Mutations in a minibinder against an OmpR/PhoB-type domain

The target is an OmpR/PhoB-type domain-containing protein.

Target sequence: MIRIENLTVLPDRRKIFVDGAPVELGYTAMDVLLILIEANGALVTKDELMDRVWPTTIVADNNLRVQICGIRKVMGEHHKLLVCVPGRGYRLLRPVHPVHAASTFVARPDLSQAAR

Starting binder sequence: QSGLSARSWRRIRELFKIPGGLAPFTQRVILEKMDSPGMTEEKFEELFAIAEVKSVQRPARLAEEEEYEERERNQ

This is the structural model for those sequences.
């Protein structure tokens, strides 16, 4: 279970809650979100996101911006935690993180089937 | 194991040689698909066409990112 302000994310169940209420997020947007969560506040380049989310699917660069927009919409007033670094990529800031708990989150989803 | 011809395996390996063309993760996914029991030459041609497009798109994207980073360093 991952908590970012009023968001709760269950990576293994691919569920997201805002203020305890379930919210819909597209499958692809969830993939992007989970990659940003895995990075634990570090920058994830546009190249890495494009490669991991759409490894064998042809998409325009704008498609990533669409997914980011969807995530920011769900985050609402906390959307500023999803930082765009122009020309580089994105990072998801995490205000609180349990000490020495980072090794328990090993999420490496198979993104080869993103279009399916 | 796939039933793909030696020619098909050679074609994909040549495509993988393009500098900056296909990212390592993408290459791994392509090889896994080629090795799947359901892979056919027809499905390979579809996969190869996708891989060709991606091999052109990625270098252009990386060049744009490098140009932006150089601008930031020089300010």
């Amino acid at each position: 279970m991952i908590r970012i302000e009023n968001l709760t994310v269950l990576p293994d169940r691919r569920k997201i809650f805002v203020d305890g209420a379930p919210v819909e997020l597209g499958y692809t947007a969830m993939d992007v979100l989970l990659i940003l969560i895995e990075a634990n506040g570090a920058l994830v380049t546009k190249d890495e996101l494009m490669d991991r989310v759409w490894p064998t699917t042809i998409v325009a660069d704008n498609n990533l911006r669409v997914q980011i927009c969807g995530i920011r919409k769900v985050m609402g007033e906390h959307h500023k935690l999803l930082v765009c670094v122009p020309g580089r990529g994105y990072r998801l800031l995490r205000p609180v993180h349990p000490v020495h708990a980072a090794s328990t989150f090993v999420a490496r989803p198979d993104l080869s089937q993103a279009a399916r | 194991q796939s039933g793909l011809s030696a020619r098909s395996w050679r074609r994909i390996r040549e495509l993988f040689k393009i500098p900056g063309g296909l990212a390592p993760f993408t290459q791994r996914v392509i090889l896994e698909k080629m090795d799947s029991p359901g892979m056919t030459e027809e499905k390979f041609e579809e996969l190869f066409a996708i891989a060709e497009v991606k091999s052109v798109q990625r270098p252009a994207r990386l060049a744009e990112e490098e140009e932006y980073e150089e601008r930031e360093r020089n300010q």

All structures and binding outcomes described here are computational predictions, and none has been measured experimentally.

(1) The first variant carries p.Phe25Trp in helix 2 of the binder, where phenylalanine rests against target Asp51, Arg52 and Pro55. It is predicted to bind more strongly than the starting design and becomes the current lead. Trp25 keeps these contacts and hydrogen-bonds to Asp51 through its backbone, while binder Arg61 gains a salt bridge with target Asp61. The larger ring probably covers this patch more fully.

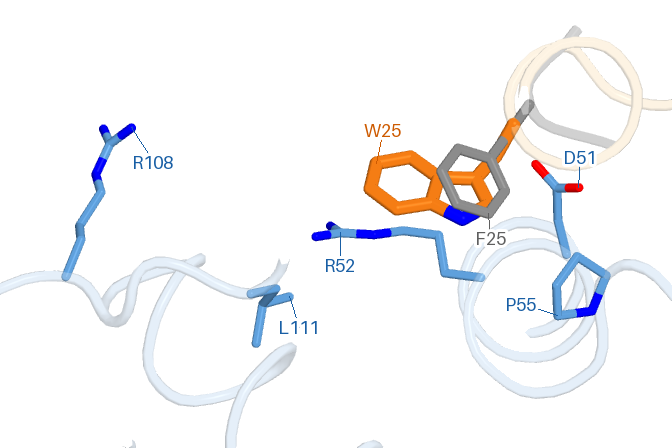
Binder p.Phe25Trp near target Asp51, Arg52 and Pro55, with the old side chain gray, the new one orange and target residues blue. Dashes in these pictures mark polar contacts in a single prediction; some don't hold up in repeat predictions, and the text doesn't count them.

(2) The mutation p.Ala23Lys replaces a binder loop residue lying against target Asp51. With lysine introduced, predicted affinity falls. Lys23 forms salt bridges with target Asp47 and Glu48, but binder Trp25 and Thr26 lose their backbone hydrogen bonds to Asp51, and Trp25 stops packing against it. The new ion pairs seem not to repay this disturbance.

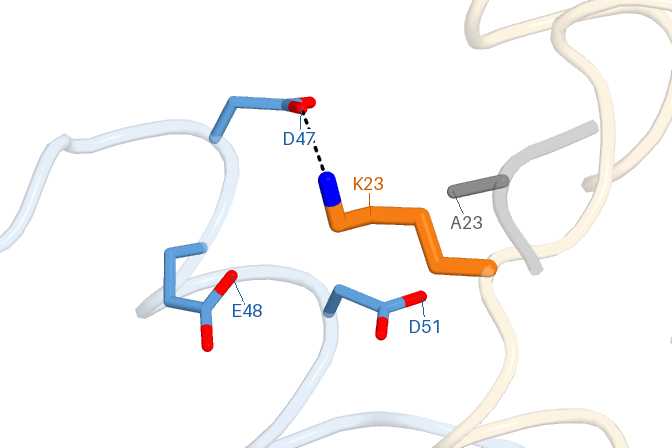
Binder p.Ala23Lys with target Asp47, Glu48 and Asp51.

(3) Next, p.Arg58Asn and p.Tyr68Gly alter binder helix 3, where Arg58 forms a salt bridge with target Asp47 and Tyr68 lies on target Gly87. The modelled interaction suffers greatly, and the binder cannot be placed reliably. Losing either the charge or the ring could be responsible.

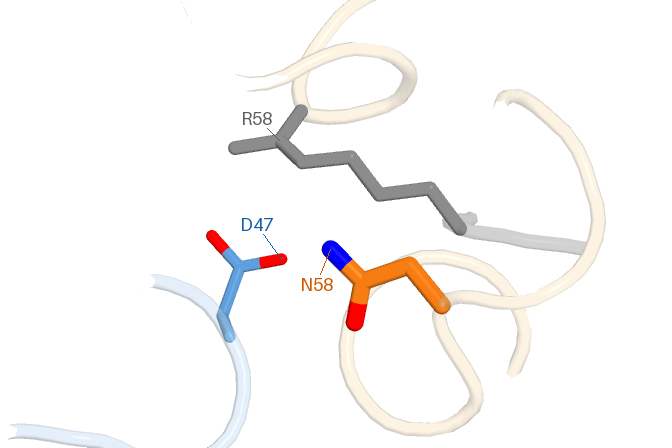
Binder p.Arg58Asn, overlaid on the earlier design's pose, with target Asp47.

(4) The mutation p.Glu65Arg reverses a charge in binder helix 3 that only grazes target Lys46 and Gly87. Predicted association is strongly disfavored relative to the current lead. Arg65 pairs with target Asp47 and binder Arg58 gains a salt bridge with target Asp51, while binder Trp25 and Thr26 lose their backbone bonds to Asp51. Glutamate may suit the neighborhood of the positive Lys46, and its replacement appears to rearrange the pairing of charges.

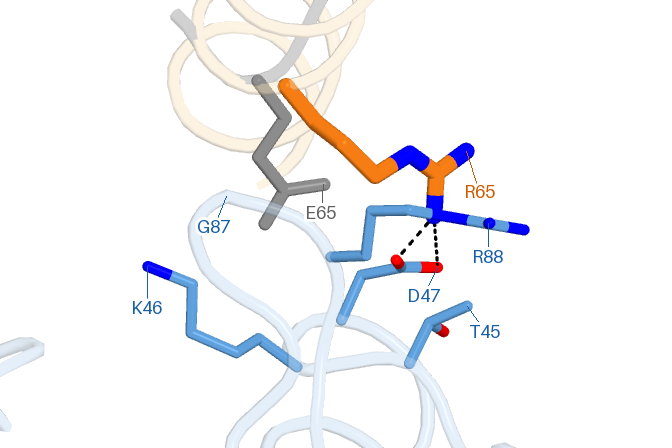
Binder p.Glu65Arg with target Lys46, Asp47, Gly87 and Arg88.

(5) This variant combines p.Ala23Asn, beside target Asp51, with p.Tyr68His, over target Gly87. Versus the current lead, it is predicted to bind far worse. Asn23 hydrogen-bonds to target Asp47, and His68 to the backbone of target Pro86. Binder Trp25 and Thr26 again lose their backbone bonds to Asp51, which may matter more, although this variant alone cannot separate the two mutations.

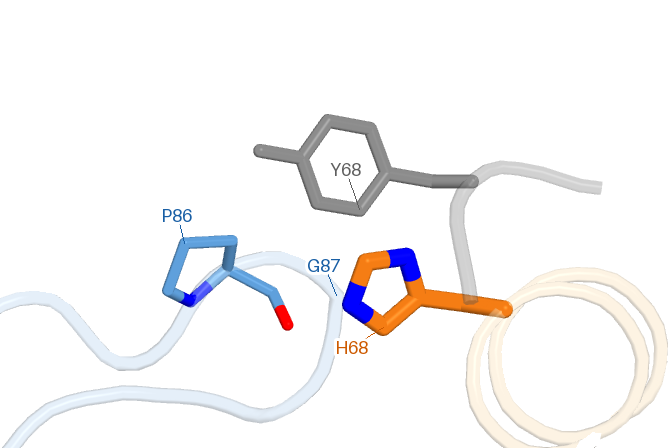
Binder p.Tyr68His with target Pro86 and Gly87.

(6) Here p.Ala23Asn is evaluated alone, replacing the alanine against target Asp51 while binder Tyr68 stays. This binder is expected to bind much more weakly than the current lead. Asn23 again bonds to target Asp47, and the same backbone bonds to Asp51 disappear. Asparagine is therefore sufficient for a large loss, probably because its reach toward Asp47 displaces the start of helix 2.

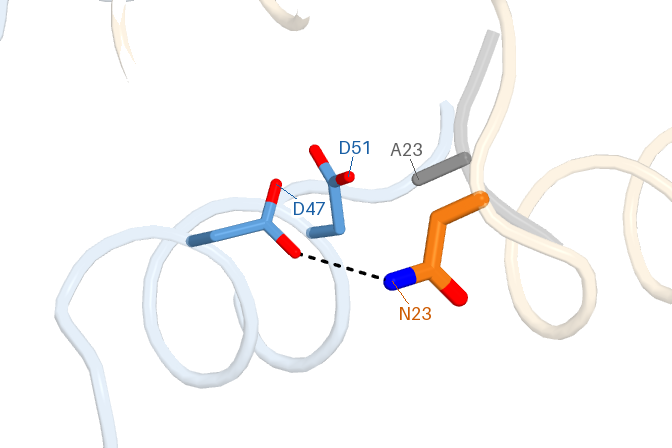
Binder p.Ala23Asn with target Asp47 and Asp51.

(7) The mutation p.Tyr68Trp enlarges the binder ring lying on target Gly87. With tryptophan introduced, computed affinity holds roughly steady, and the current lead is retained. Trp68 covers target Pro86 as well as Gly87. This loop seems to accept either flat ring without rewarding the extra area.

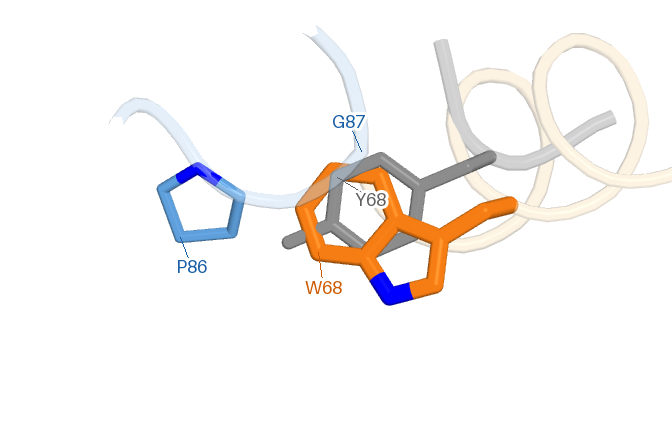
Binder p.Tyr68Trp with target Pro86 and Gly87.

(8) Binder helix 3 now receives p.Lys54Arg, p.Arg61Pro and p.Glu69Phe. Lys54 hydrogen-bonds to the backbone of target Trp54 and Thr57, Arg61 pairs with target Asp47 and Asp61, and Glu69 pairs with target Arg88. The predicted interaction suffers severely, with no dependable binding geometry. Proline within a helix and the removal of salt bridges are plausible causes, but no mutation is isolated.

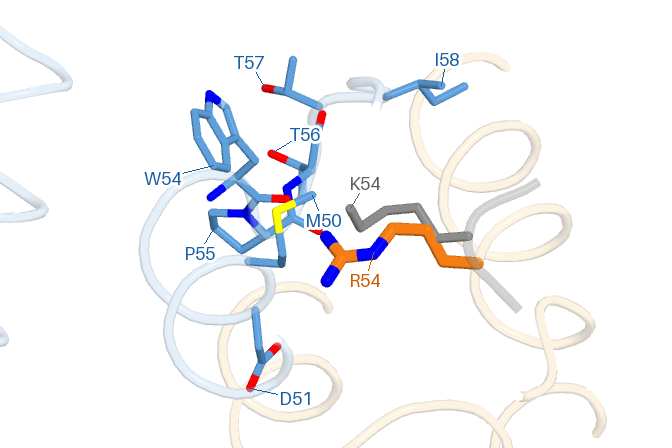
Binder p.Lys54Arg, overlaid on the earlier design's pose, with target Trp54, Pro55, Thr56 and Thr57.

(9) The next variant joins p.Val29Gly in binder helix 2 with p.Arg58Ala and p.Leu62Met in helix 3. Val29 touches target Pro55, while Arg58 pairs with target Asp47 and Leu62 rests against it. Modelled association is heavily disfavored relative to the current lead, and the binder's position becomes uncertain. Glycine gives up packing and may loosen the helix, and alanine cannot form a salt bridge, so several causes are possible.

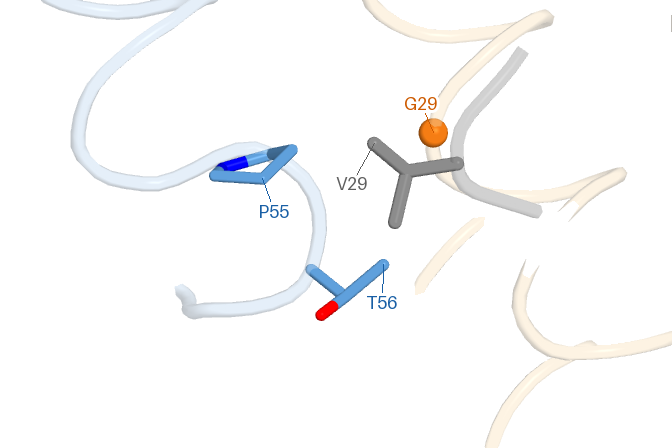
Binder p.Val29Gly, overlaid on the earlier design's pose, with target Pro55 and Thr56.

(10) The mutation p.Trp25Arg replaces the binder ring covering target Asp51, Arg52 and Pro55. Versus the current lead, predicted binding is far worse. Arg25 still touches Asp51 and Arg52, but loses the Pro55 contact and the backbone bond to Asp51, and brings a positive charge close to Arg52. Repulsion and poorer packing probably explain why an aromatic residue suits this site better.

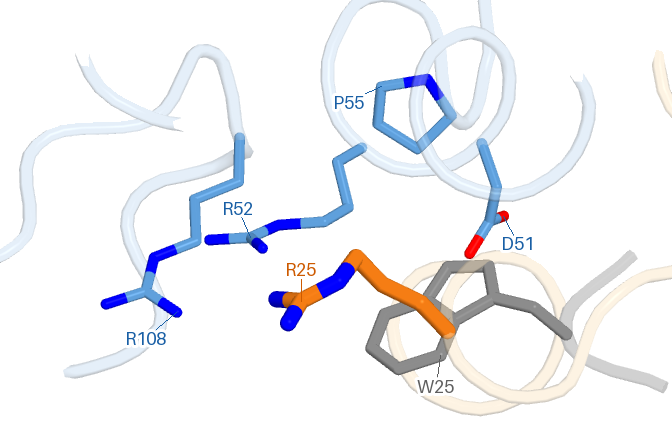
Binder p.Trp25Arg with target Asp51, Arg52, Pro55 and Arg108.

(11) A variant with p.Ala23Gln and p.Tyr68Arg is evaluated, changing the binder residues against target Asp51 and Gly87, respectively. It is predicted to bind more weakly than the current lead. Gln23 hydrogen-bonds to target Asp47, Arg68 finds no lasting partner, and binder Trp25 and Thr26 lose their backbone bonds to Asp51. This resembles the other polar substitutions at position 23, though the missing ring may contribute.

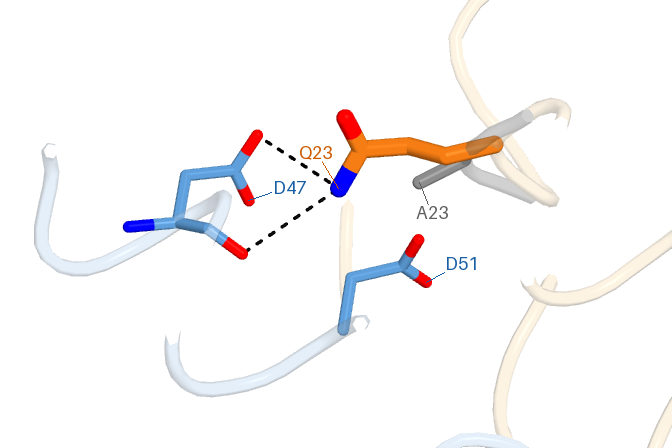
Binder p.Ala23Gln with target Asp47 and Asp51.

(12) The single mutation p.Arg58Phe replaces a binder arginine that pairs with target Asp47. With phenylalanine introduced, predicted affinity falls sharply and no reliable complex emerges. A nonpolar ring cannot complement a carboxylate, which suggests that this salt bridge is important and that its loss could suffice to explain variants 3 and 9.

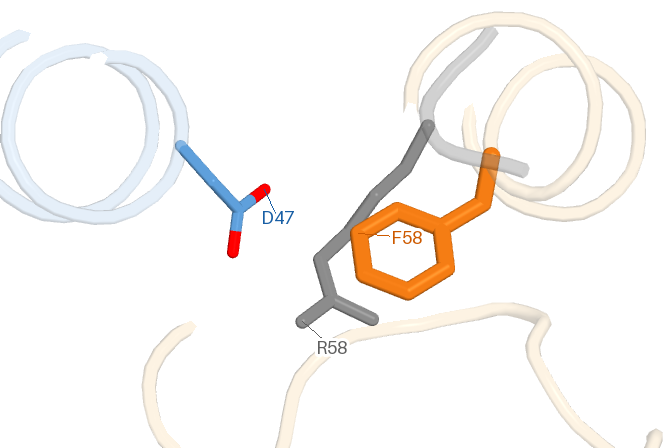
Binder p.Arg58Phe, overlaid on the earlier design's pose, with target Asp47.

(13) This variant carries p.Ala23Thr, p.Lys54Ile and p.Glu65Asp. Binder Ala23 touches target Asp51, Lys54 bonds to the backbone of target Trp54 and Thr57, and Glu65 brushes target Lys46 and Gly87. The computed interaction suffers greatly, leaving the binding mode unresolved. Isoleucine cannot reproduce the hydrogen bonds of lysine, but the other two positions are also sensitive.

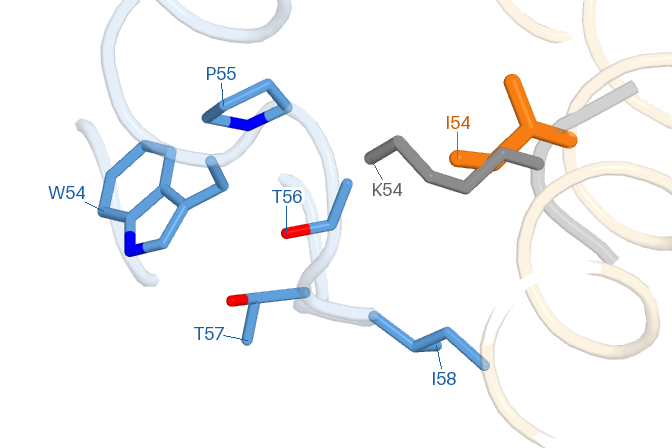
Binder p.Lys54Ile, overlaid on the earlier design's pose, with target Trp54 through Ile58.

(14) The mutation p.Glu72Arg lies late in binder helix 3, where glutamate has no persistent target contact. Predicted association is favored over the current lead, and this variant takes its place. Arg72 has no persistent contact either, and binder Arg61 loses its salt bridge with target Asp61. The contacts do not explain the gain.

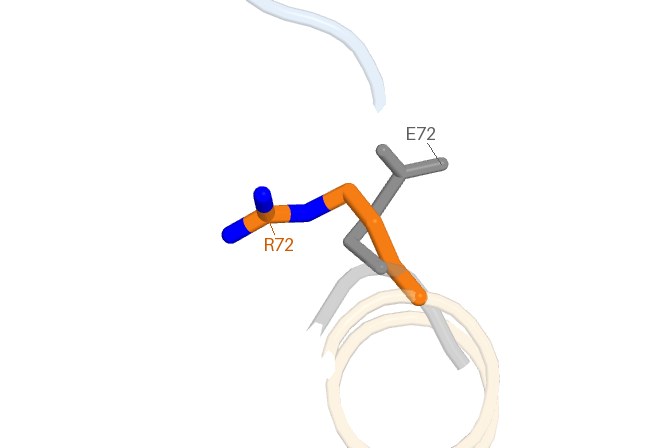
Binder p.Glu72Arg, with no target residue close enough to be drawn.

(15) The mutation p.Val53Ile lengthens a side chain in binder helix 3 that touches target Ile58. Versus the current lead, it is predicted to bind about equally well and is not adopted here. Ile53 keeps the contact, and binder Lys54 now also meets Ile58. Either branched hydrophobic residue appears adequate.

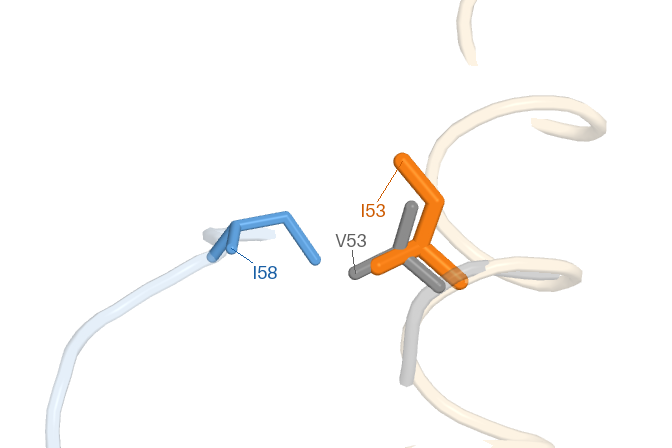
Binder p.Val53Ile with target Ile58.

(16) Next evaluated are p.Ala60Arg and p.Glu69Gln in binder helix 3. Ala60 makes no regular target contact, and Glu69 in the current lead only skims target Pro86, Gly87 and Arg88. This binder is predicted to bind more strongly, and both mutations are carried forward. Gln69 hydrogen-bonds to the backbone of Pro86 and Gly87 and lies against Arg88, while Arg60 remains unengaged. An amide can donate hydrogen bonds to backbone carbonyls, which may explain the gain, but neither mutation is tested alone.

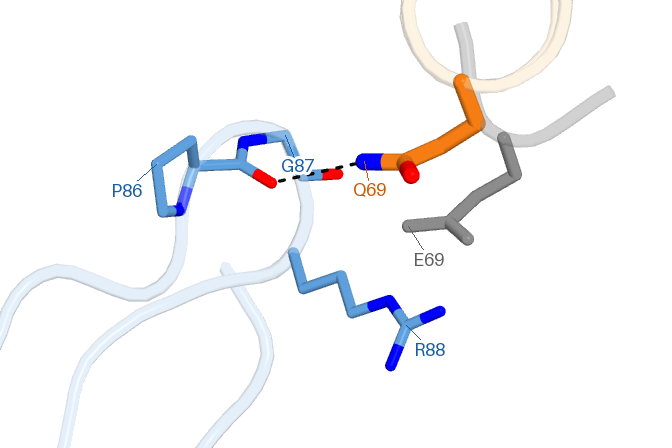
Binder p.Glu69Gln with target Pro86, Gly87 and Arg88.

(17) The mutation p.Glu65Ser shortens the binder residue that lightly touches target Lys46 and Gly87. With serine introduced, modelled affinity drops steeply. Ser65 bonds to the Gly87 backbone, while binder Arg72 loses a hydrogen bond that it makes in the current lead to the backbone of target Pro86. Since serine and arginine both remove the negative charge, Glu65 may contribute electrostatically despite its slight contact.

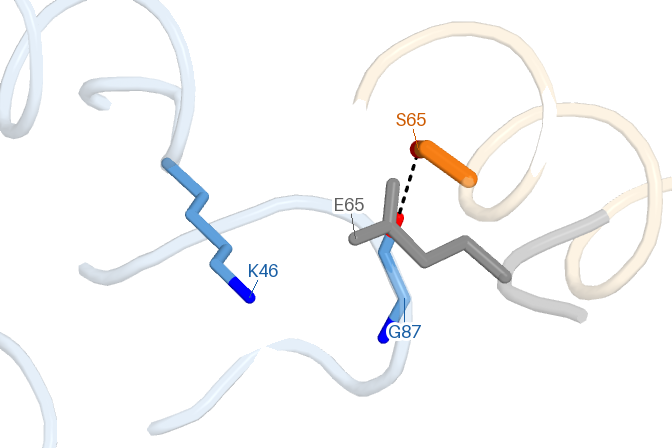
Binder p.Glu65Ser with target Lys46 and Gly87.

(18) This variant combines p.Ala23Gly, p.Val53Ile and p.Pro59Ile. Binder Ala23 touches target Asp51, Val53 touches target Ile58, and Pro59, in helix 3, has no stable target contact. The predicted interaction benefits, and the variant becomes the current lead. Gly23 only grazes Asp51, Ile53 stays on Ile58, and Ile59 remains unengaged. Binder Val29 and Lys54 gain contact with target Thr56, while Trp25 leaves Pro55. As p.Val53Ile alone is neutral, a less crowded loop or a more regular helix may be responsible.

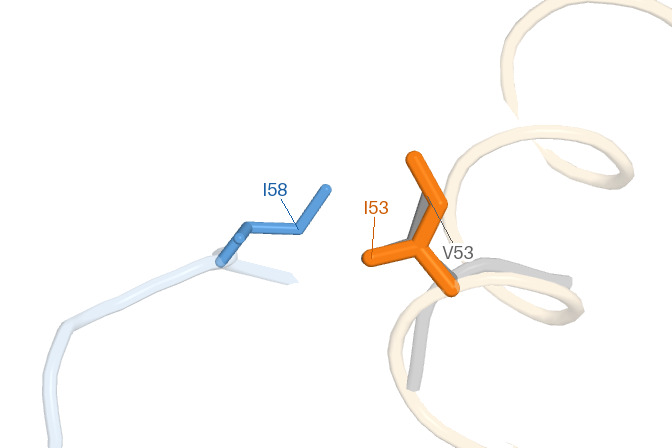
Binder p.Val53Ile with target Ile58.

(19) The mutations p.Lys54His, p.Gln57Thr and p.Arg58Lys fall together in binder helix 3. Lys54 bonds to the backbone of target Trp54 and Thr57, Gln57 brushes target Ile58 and Val59, and Arg58 pairs with target Asp47. Computed association is strongly disfavored relative to the current lead, and no trustworthy placement results. Histidine may lack the necessary reach, or lysine the geometry of arginine, but the effects cannot be separated.

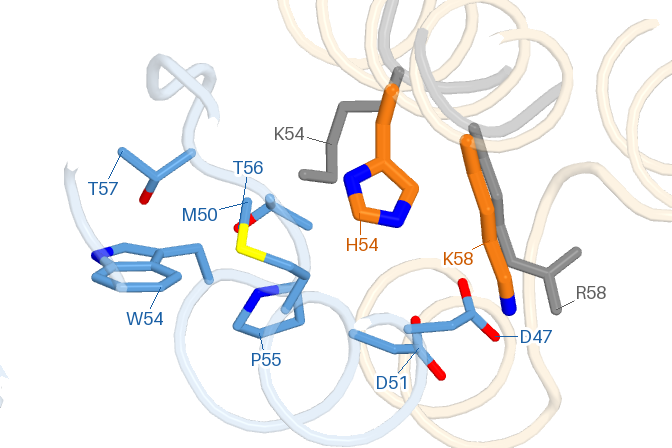
Binder p.Lys54His and p.Arg58Lys, overlaid on the earlier design's pose, with target Asp47, Trp54 and Thr57.

The best design overall is variant 18, which carries p.Ala23Gly, p.Phe25Trp, p.Val53Ile, p.Pro59Ile, p.Ala60Arg, p.Glu69Gln and p.Glu72Arg. It is predicted to bind far better than the starting design, with a confidently modelled interface.

Final binder sequence: QSGLSARSWRRIRELFKIPGGLGPWTQRVILEKMDSPGMTEEKFEELFAIAEIKSVQRIRRLAEEEEYQERRRNQ

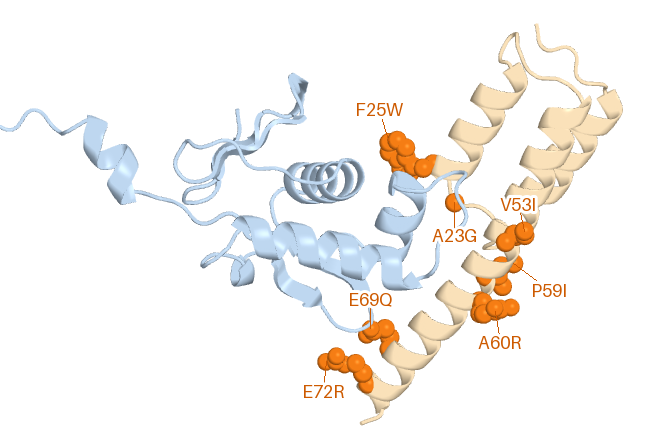
The whole final complex, with the target pale blue, the binder pale orange and side chains that differ from the start as orange spheres.

The predictions favor a binder that engages target Asp47, Asp51 and the loop from Trp54 to Ile58 together. Asp47 is served by binder Arg58 and Arg61, with the clearest evidence for Arg58. Asp51 is served by backbone hydrogen bonds from binder positions 25 and 26, with tryptophan preferred at 25 and alanine or glycine at 23. The target loop is met by hydrophobic side chains at binder positions 29, 47, 50 and 53, and by Lys54, which bonds to its backbone and is replaced only in combined variants, all predicted to be much weaker.

Around target Pro86 to Arg88, the predictions favor tyrosine or tryptophan at binder position 68 and retention of Glu65. Arg72 helps for reasons that remain unclear, and Gln69, Arg60, Gly23 and Ile59 are supported only in combination. The changes to avoid in the binder are larger polar residues at 23, a positive charge at 25 beside target Arg52, and replacement of Arg58 or Glu65. Every variant that gains a polar contact while giving up the backbone bonds to target Asp51 is predicted to bind more weakly.